The target is an ATPase from Rhizobium.

Target sequence: MSKTDLEVSLPSDREISMARSFDAPREMIFKAYTTPELLKRWLVPFDSELGVCEIDLRVDGKLRLVWRMEGQPDLGLTSIFKEIVPPERLVATEIFDGGAESLSTLTFEERGGRTVMTNTIFYDSRETRDFVLKTGMSAGVSDAYDKLETLLATMPAA

Starting nanobody, numbered sequentially along its chain: EVQLVESGGGLVQAGGSLRLSCAASGRSISDFNVGWFRQAPGKERTFVARIFATDDSTYYADSVKGRFTISRDNAKNTVYLQMNSLKPEDTAIYYCAASNGWGGFLFYGYWGQGTQVTVSS

Folding the sequences together gives this model.
């Protein structure tokens, strides 16, 4: 069974778009994204873990994540939800501690029993977008999405 | 899953040169952004130089610009730090580290054991 690769595109000079197909209904993936106990199991790239995972799932609600990785300072993210349209769309600001604000638009589109999840991030500048590409962010996203695929396979059909 | 081993440190007089090596095993070094860091006694570890996997672009701390050069040799699975015009303030344990990015930041998840550089006046 072949793994679906992460597709990365640059819709504009201030955006990165990342898409991947999952073998699950979009309601299940939306739940995995918005339930703290599930999010802690998959949004943990490489050997990181979430020490803080708090979600106030409402418009203007706050998402707070803190990743830990041994031998480095913690990395924190604060997001404010701007749109919540279950199960198809989440829009939120993202501010990593010490960084600039970006805007994440996350969509879930079902096709033939699979779901394409697309995250398009709009950065404050071309320079920020280009630096994020240079960090190899797509490898971290791909690693986390592999964990999501594993998690989805273990969730009961109900 | 990647192991990193630094070598090439030693005692050198001010104005001298050293070349540090960071040999990788288990994985290809070309898969990672690689950085050099240093830690003087009683001080926090500080950034020295980095090379990006995607385009081999380099970035240096201001204190070492023009004196240090980071480079990569994929055939030897090794990253180098050429250190010229060394000063006593360059005295430190030097570490290499490998990273992939997350959220626009470099997560250095793999570290070597360090190699001592001592610069005498």
């Amino acid at each position: 069974m072949s793994k679906t690769d992460l597709e990365v595109s640059l819709p504009s000079d201030r955006e990165i778009s990342m898409a991947r197909s999952f073998d699950a209904p979009r309601e299940m993936i939306f739940k995995a994204y918005t339930t703290p106990e599930l999010l802690k199991r998959w949004l943990v790239p490489f050997d990181s873990e979430l020490g803080v995972c708090e979600i106030d799932l409402r418009v203007d609600g706050k998402l707070r994540l803190v990743w830990r990785m041994e031998g480095q300072p913690d990395l924190g993210l604060t997001s404010i939800f701007k749109e919540i349209v279950p199960p198809e769309r989440l829009v939120a600001t993202e501010i990593f501690d010490g960084g600039a604000e970006s805007l994440s638009t996350l969509t879930f589109e079902e096709r033939g029993g699979r779901t394409v999840m697309t995250n398009t991030i709009f950065y404050d500048s071309r320079e920020t977008r280009d630096f994020v590409l240079k960090t190899g962010m797509s490898a971290g996203v791909s690693d986390a999405y592999d964990k999501l695929e594993t998690l989805l396979a273990t969730m009961p059909a109900a | 899953e990647v192991q990193l081993v630094e070598s090439g440190g030693g005692l050198v007089q001010a104005g001298g040169s050293l070349r540090l090596s960071c040999a990788a095993s288990g994985r290809s070094i070309s898969d990672f952004n690689v950085g050099w860091f240093r830690q003087a006694p009683g001080k926090e570890r500080t950034f020295v130089a980095r090379i990006f996997a995607t385009d081999d672009s380099t970035y240096y701390a201001d204190s070492v610009k023009g004196r240090f050069t980071i480079s990569r040799d994929n055939a030897k699975n090794t990253v180098y730090l050429q250190m010229n015009s060394l000063k006593p303030e360059d005295t430190a344990i030097y570490y290499c580290a490998a990273s992939n990015g997350w959220g626009g930041f470099l997560f250095y998840g793999y570290w070597g054991q360090g190699t001592q550089v001592t610069v005498s006046s």

All structures and outcomes here were computed rather than measured, so every statement about binding is a prediction from a modeled interface.

## Round 1

F52Y/S57Y/F105T was computed to be unfavorable, and the starting design remained the parent. In the parent's CDR2, F52 packed against target F131 and K134, and S57 hydrogen-bonded to that lysine. In CDR3, F105 lay against target L75 and F96. The variant could not be placed reliably on the target, so its contacts could not show which mutation was responsible.

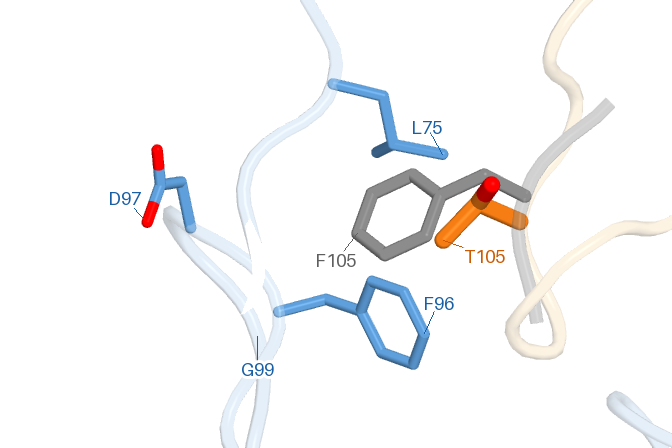
F105T near target L75 and F96, with the old side chain gray, the new one orange and target residues blue. Dashes in these pictures mark polar contacts in a single prediction; the description keeps to bonds found in a majority of the models.

## Round 2

Predicted binding was weaker with G101Q/G103Q/G104M. Of these CDR3 glycines, G101 had made a backbone-to-backbone hydrogen bond with target T135, while the others only grazed the surface. No dependable pose emerged. Glycine permits tight turns and close approach, so three added side chains may have distorted or crowded the loop.

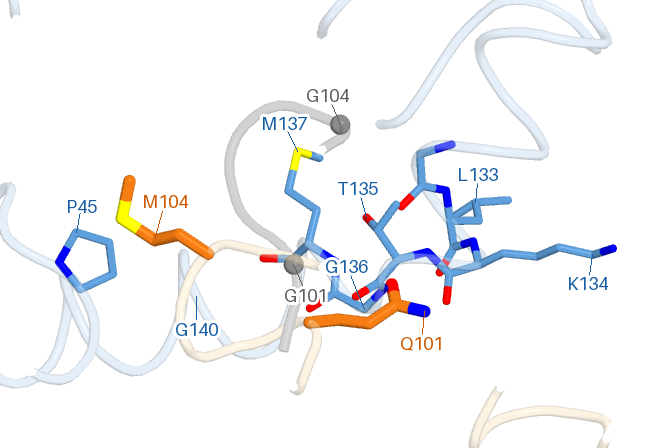
G101Q and G104M laid onto the parent's pose, near target V132, T135 and M137.

## Round 3

N33P/T54N/F105N was favored by the calculation and became the parent. In CDR1, P33 packed against target T135, replacing asparagine's hydrogen bond to that residue's backbone. In CDR2, T54 had only brushed the target, whereas N54 hydrogen-bonded to the backbone of target L133. Neighboring A53 gained a backbone hydrogen bond with target K134.

The binder's N105 still met target L75 but no longer packed on F96. A closer fit along target residues 133 to 135 may have outweighed that loss, though no mutation was tested alone.

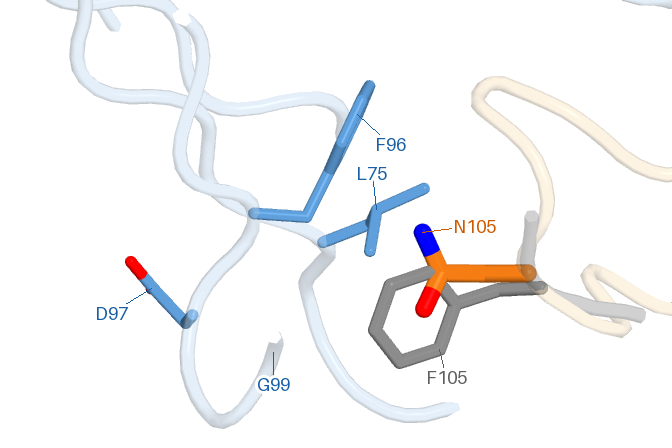
F105N beside target L75 and F96.

## Round 4

The calculation disfavored F52I/N100S/W102F. The parent's W102, in CDR3, nestled among target L43, P45, W67, L75, G140, V141 and A144. Its N100 lay against target F46 and G140, and its F52 against target F131 and K134. The variant's placement was uncertain, but all three replacements were smaller and may have left this largely nonpolar surface underfilled.

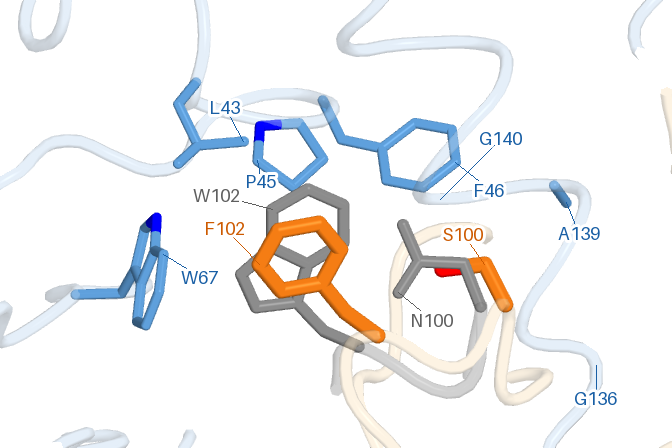
W102F and N100S near target L43, P45, F46 and W67.

## Round 5

D55P/N100D/Y108W was predicted to be harmful. In the parent, D55 in CDR2 now only skimmed target K134, and the backbone of Y108 in CDR3 hydrogen-bonded to target Q72. The model did not settle on a trustworthy complex. One possible cost was the charge of the binder's D100, in a position facing target F46 and G140, neither of which could offer an opposite charge.

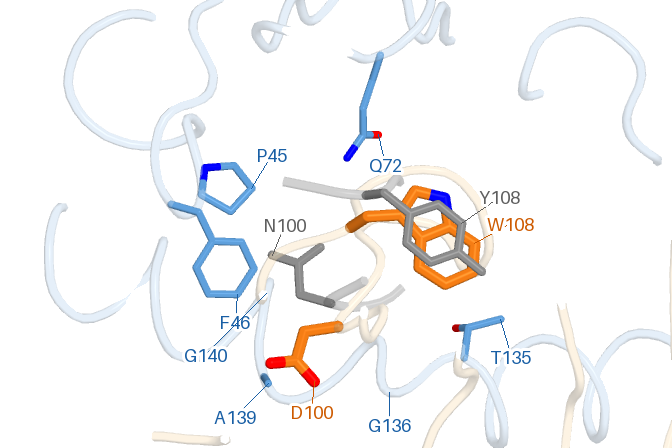
N100D and Y108W near target F46, Q72 and G140.

## Round 6

With P33N/N54I/N100D, predicted binding was much weaker. The variant had no reliable pose. It gave up the proline that packed on target T135 and the asparagine that hydrogen-bonded to target L133, and again put a charge at binder position 100. Any of these could have contributed.

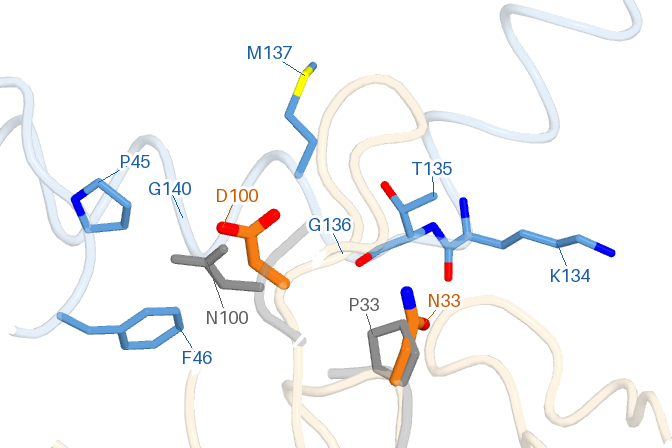
N100D and P33N laid onto the parent's pose, near target F46, T135 and G140.

## Round 7

F52Y/N100I/F107L was computed to be strongly favorable and was carried forward. The binder's I100 kept asparagine's contacts with target F46 and G140 and added A139, a nonpolar patch that plausibly suited isoleucine better. In CDR3, L107 retained target P45 and M69, trading Q72 and L75 for F46. The binder's Y52 packed on target K134 but no longer on F131, and its unchanged Y110 gained a hydrogen bond to target D143.

F52Y had also appeared in round 1, a reminder that a combination's outcome is no verdict on each member.

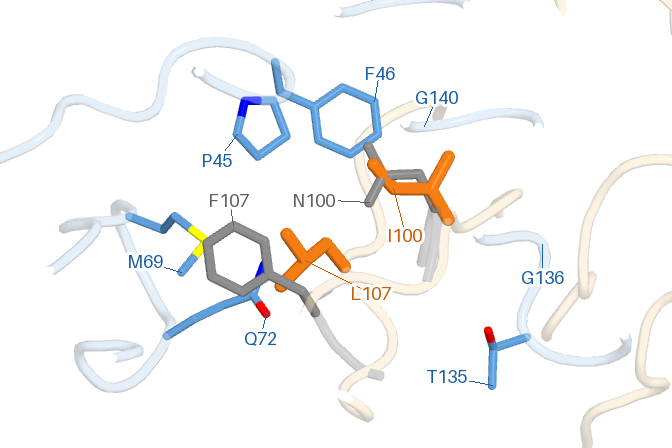
N100I and F107L near target P45, F46, M69 and G140.

## Round 8

D55Q/Y108H/Y110W was predicted to be helpful and gave the next parent. The binder's Y108 had by then only a marginal contact with target Q72, whereas H108 packed against it and hydrogen-bonded to it through the backbone. At the end of CDR3, W110 stayed on target F46 but lost tyrosine's hydrogen bond to D143. The binder's Q55 made no lasting contact, giving up the salt bridge that D55 made with target K134 in the parent.

Elsewhere, R27 and F32 of CDR1 closed onto target F46, and the binder's I100 shifted from target A139 and G140 to M69. Fuller enclosure of the target's F46 ring may have repaid the lost polar contacts.

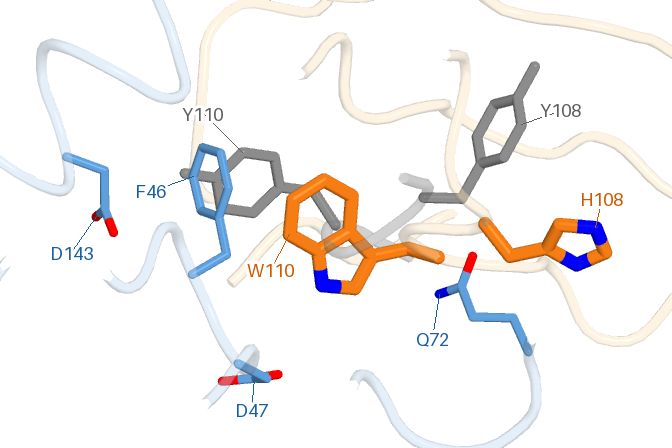
Y108H and Y110W near target F46, Q72 and D143.

## Round 9

Y52N/A53R/S57F was heavily disfavored by the calculation. In the parent, Y52 covered target F131 and K134, A53 shared a backbone hydrogen bond with that lysine, and S57 hardly reached it. No credible pose was found. Losing the aromatic ring, or placing a long, positive arginine beside the target's lysine, might have unsettled CDR2.

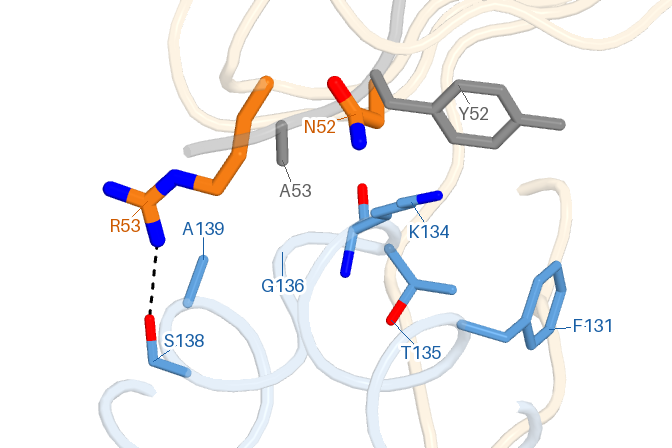
A53R and Y52N near target F131, K134 and T135.

## Round 10

Predicted binding fell sharply with P33L/G101W/W102V. The parent's P33 had rested on target T135, its G101 had skirted target T135 and M137, and its W102 had filled the nonpolar pocket. The new arrangement was unresolved. Valine probably could not fill that pocket, and a tryptophan one position earlier apparently did not compensate.

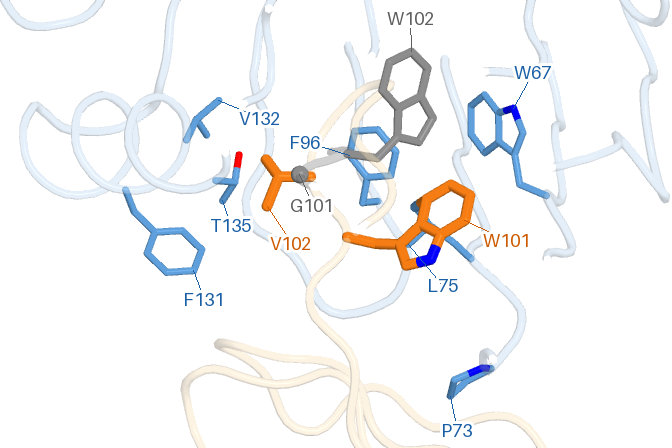
W102V and G101W near target W67, L75, F96 and T135.

## Round 11

P33Q/N54Q/W110Y was computed to be very unfavorable. The binder's Q33 kept proline's packing on target T135 and added a hydrogen bond to its backbone. Its Y110 stayed on target F46 and also packed against and hydrogen-bonded to D47. The losses looked modest: Q54 lacked asparagine's faint contacts with target L133 and G136, and the binder's F32 left target A139. These contacts did not explain so large a decline.

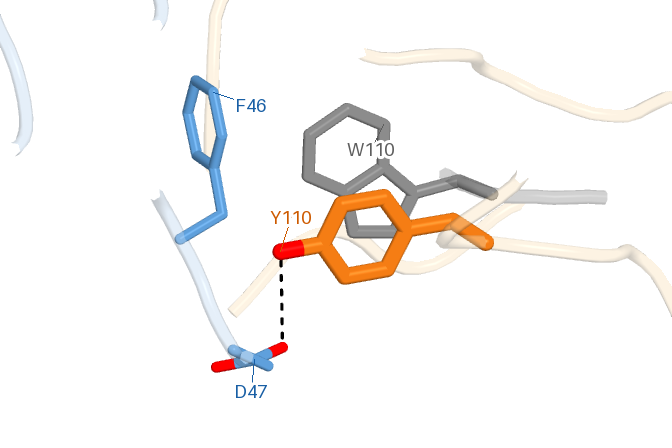
W110Y beside target F46 and D47.

## Round 12

The calculation strongly disfavored G101S/G103L/L107R. Both former glycines gained contacts: S101 hydrogen-bonded to target T135 and packed on it and M137, while L103 met target F96 and M137. The binder's R107 touched target L75, where leucine had touched Q72.

Meanwhile, the binder's W102 lost target L43, G140 and V141 and moved toward S48 and M69. The new side chains may have won their contacts by levering the tryptophan out of its seat.

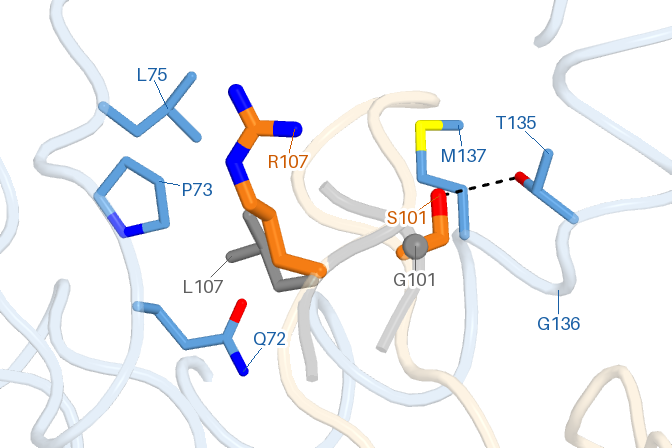
G101S and L107R near target Q72, L75, T135 and M137.

## Round 13

R27V/P33N/I100L was predicted to be very harmful. The parent's R27 packed on target F46 and formed a salt bridge with D143, which valine cannot do. The variant also removed the proline from target T135 and altered the branching of the side chain against target F46 and M69. Without a dependable pose, these effects could not be told apart.

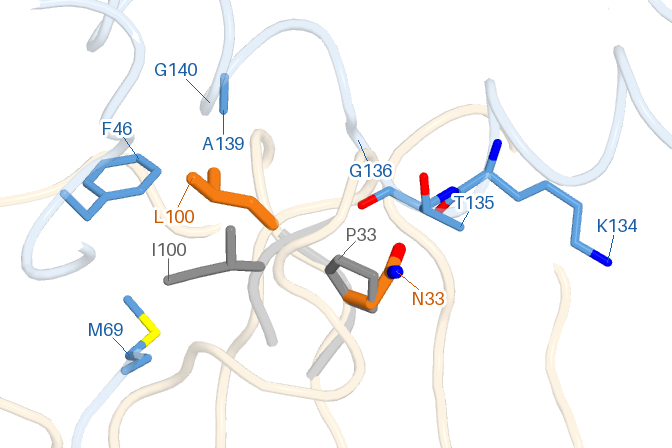
I100L and P33N laid onto the parent's pose, near target F46, M69 and T135.

## Round 14

Predicted binding was far weaker for I100V/G101N/N105D, and the complex was poorly defined. Valine shortened the side chain that had packed on target F46 and M69. The parent's G101 and N105 had made only glancing contacts, the former with target T135 and M137 and the latter with L75. Added bulk or charge there may have disturbed the loop around the binder's W102.

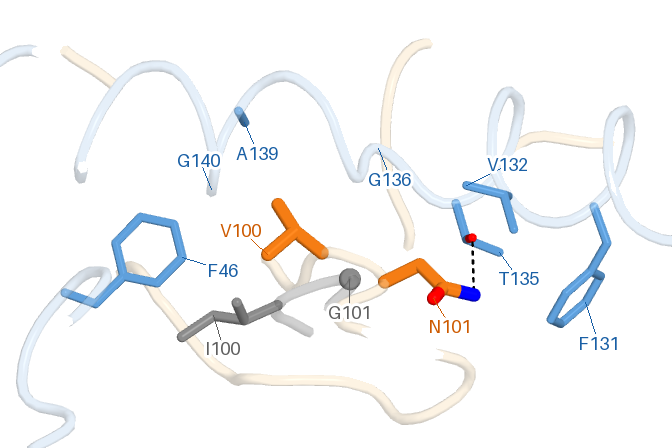
I100V and G101N near target F46, T135 and G140.

## Round 15

R27Y/W102Q/G103F was computed to be highly unfavorable. It removed the arginine that paired with target D143, swapped the pocket-filling tryptophan for polar glutamine, and added a ring where glycine had just reached target F96. No convincing pose resulted, though glutamine seemed a poor match for so nonpolar a pocket.

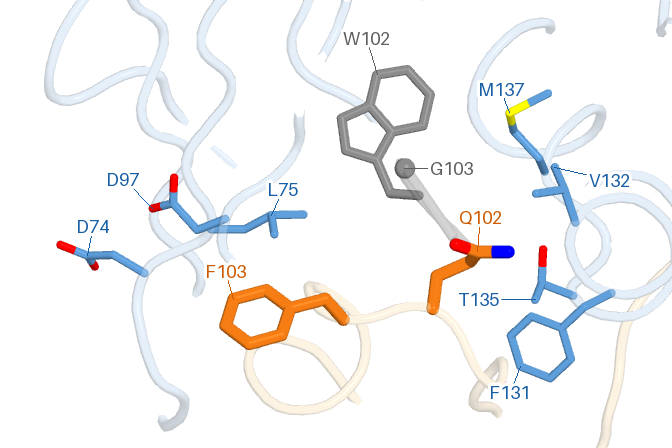
W102Q and G103F laid onto the parent's pose, near target L75, F131 and M137.

## Round 16

D31Y/W102F/G104L was strongly disfavored by the calculation. In CDR1, Y31 only brushed target G136 and A139, as aspartate had. The binder's L104 packed on target T128 and F131, where glycine had made little contact. Its F102 kept target P45, W67 and L75 and gained F96, but lost L43, G140 and V141. Those same three contacts vanished in round 12, suggesting that this side of the pocket mattered.

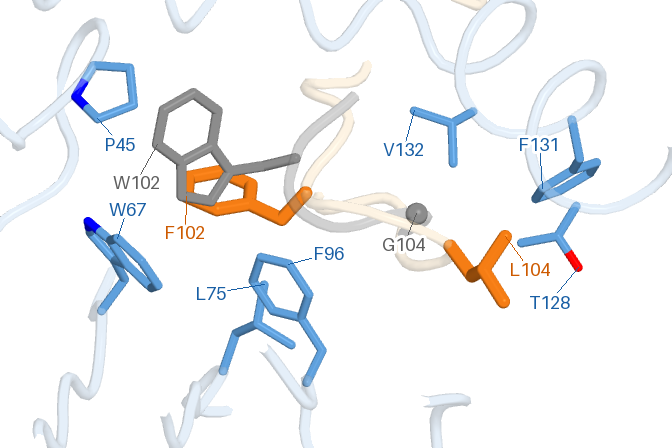
W102F and G104L near target P45, W67, L75 and F131.

## What the predictions favor

The best design came from round 8 and carried N33P/F52Y/T54N/D55Q/N100I/F105N/F107L/Y108H/Y110W. Its modeled interface was confident, and its predicted binding was much stronger than that of the starting nanobody.

Final sequence: EVQLVESGGGLVQAGGSLRLSCAASGRSISDFPVGWFRQAPGKERTFVARIYANQDSTYYADSVKGRFTISRDNAKNTVYLQMNSLKPEDTAIYYCAASIGWGGNLLHGWWGQGTQVTVSS

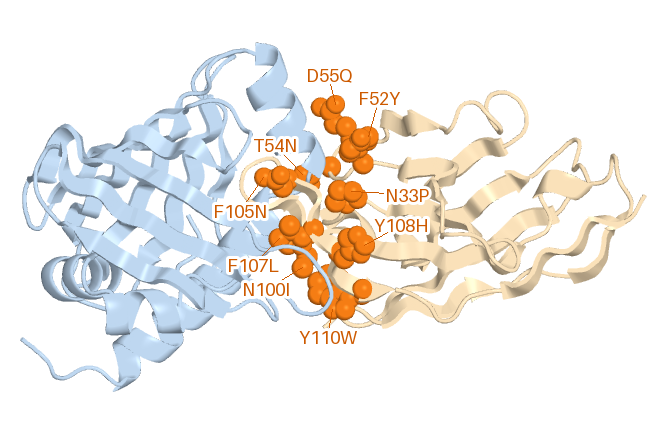
The final complex, with the target pale blue, the binder pale orange and side chains that differ from the start as orange spheres.

Mutations always came in groups, so preferences at single positions are inferences. The predictions favor tryptophan at binder position 102, filling the pocket of target L43, P45, W67, L75, G140 and V141, with glycines at binder positions 101, 103 and 104. Every variant that replaced any of these four residues fared worse.

Around target F46, they favor close packing by the binder's R27, F32, I100 and W110, with the arginine also pairing with target D143. Position 100 appears to need isoleucine's shape as well as its nonpolar character, since combinations containing leucine or valine were disfavored. Along the target's 131 to 135 stretch, the predictions favor proline at binder position 33, an aromatic ring at 52 and a small residue at 53 whose backbone can reach target K134. The binder's L106 also rests on target T135, while its L107 and H108 hold target Q72.

The predictions argue against shrinking the tryptophan at binder position 102, crowding its neighboring glycines, or placing a negative charge at position 100. Extra hydrogen bonds and packing are best not pursued at the expense of that tryptophan's fit in its pocket.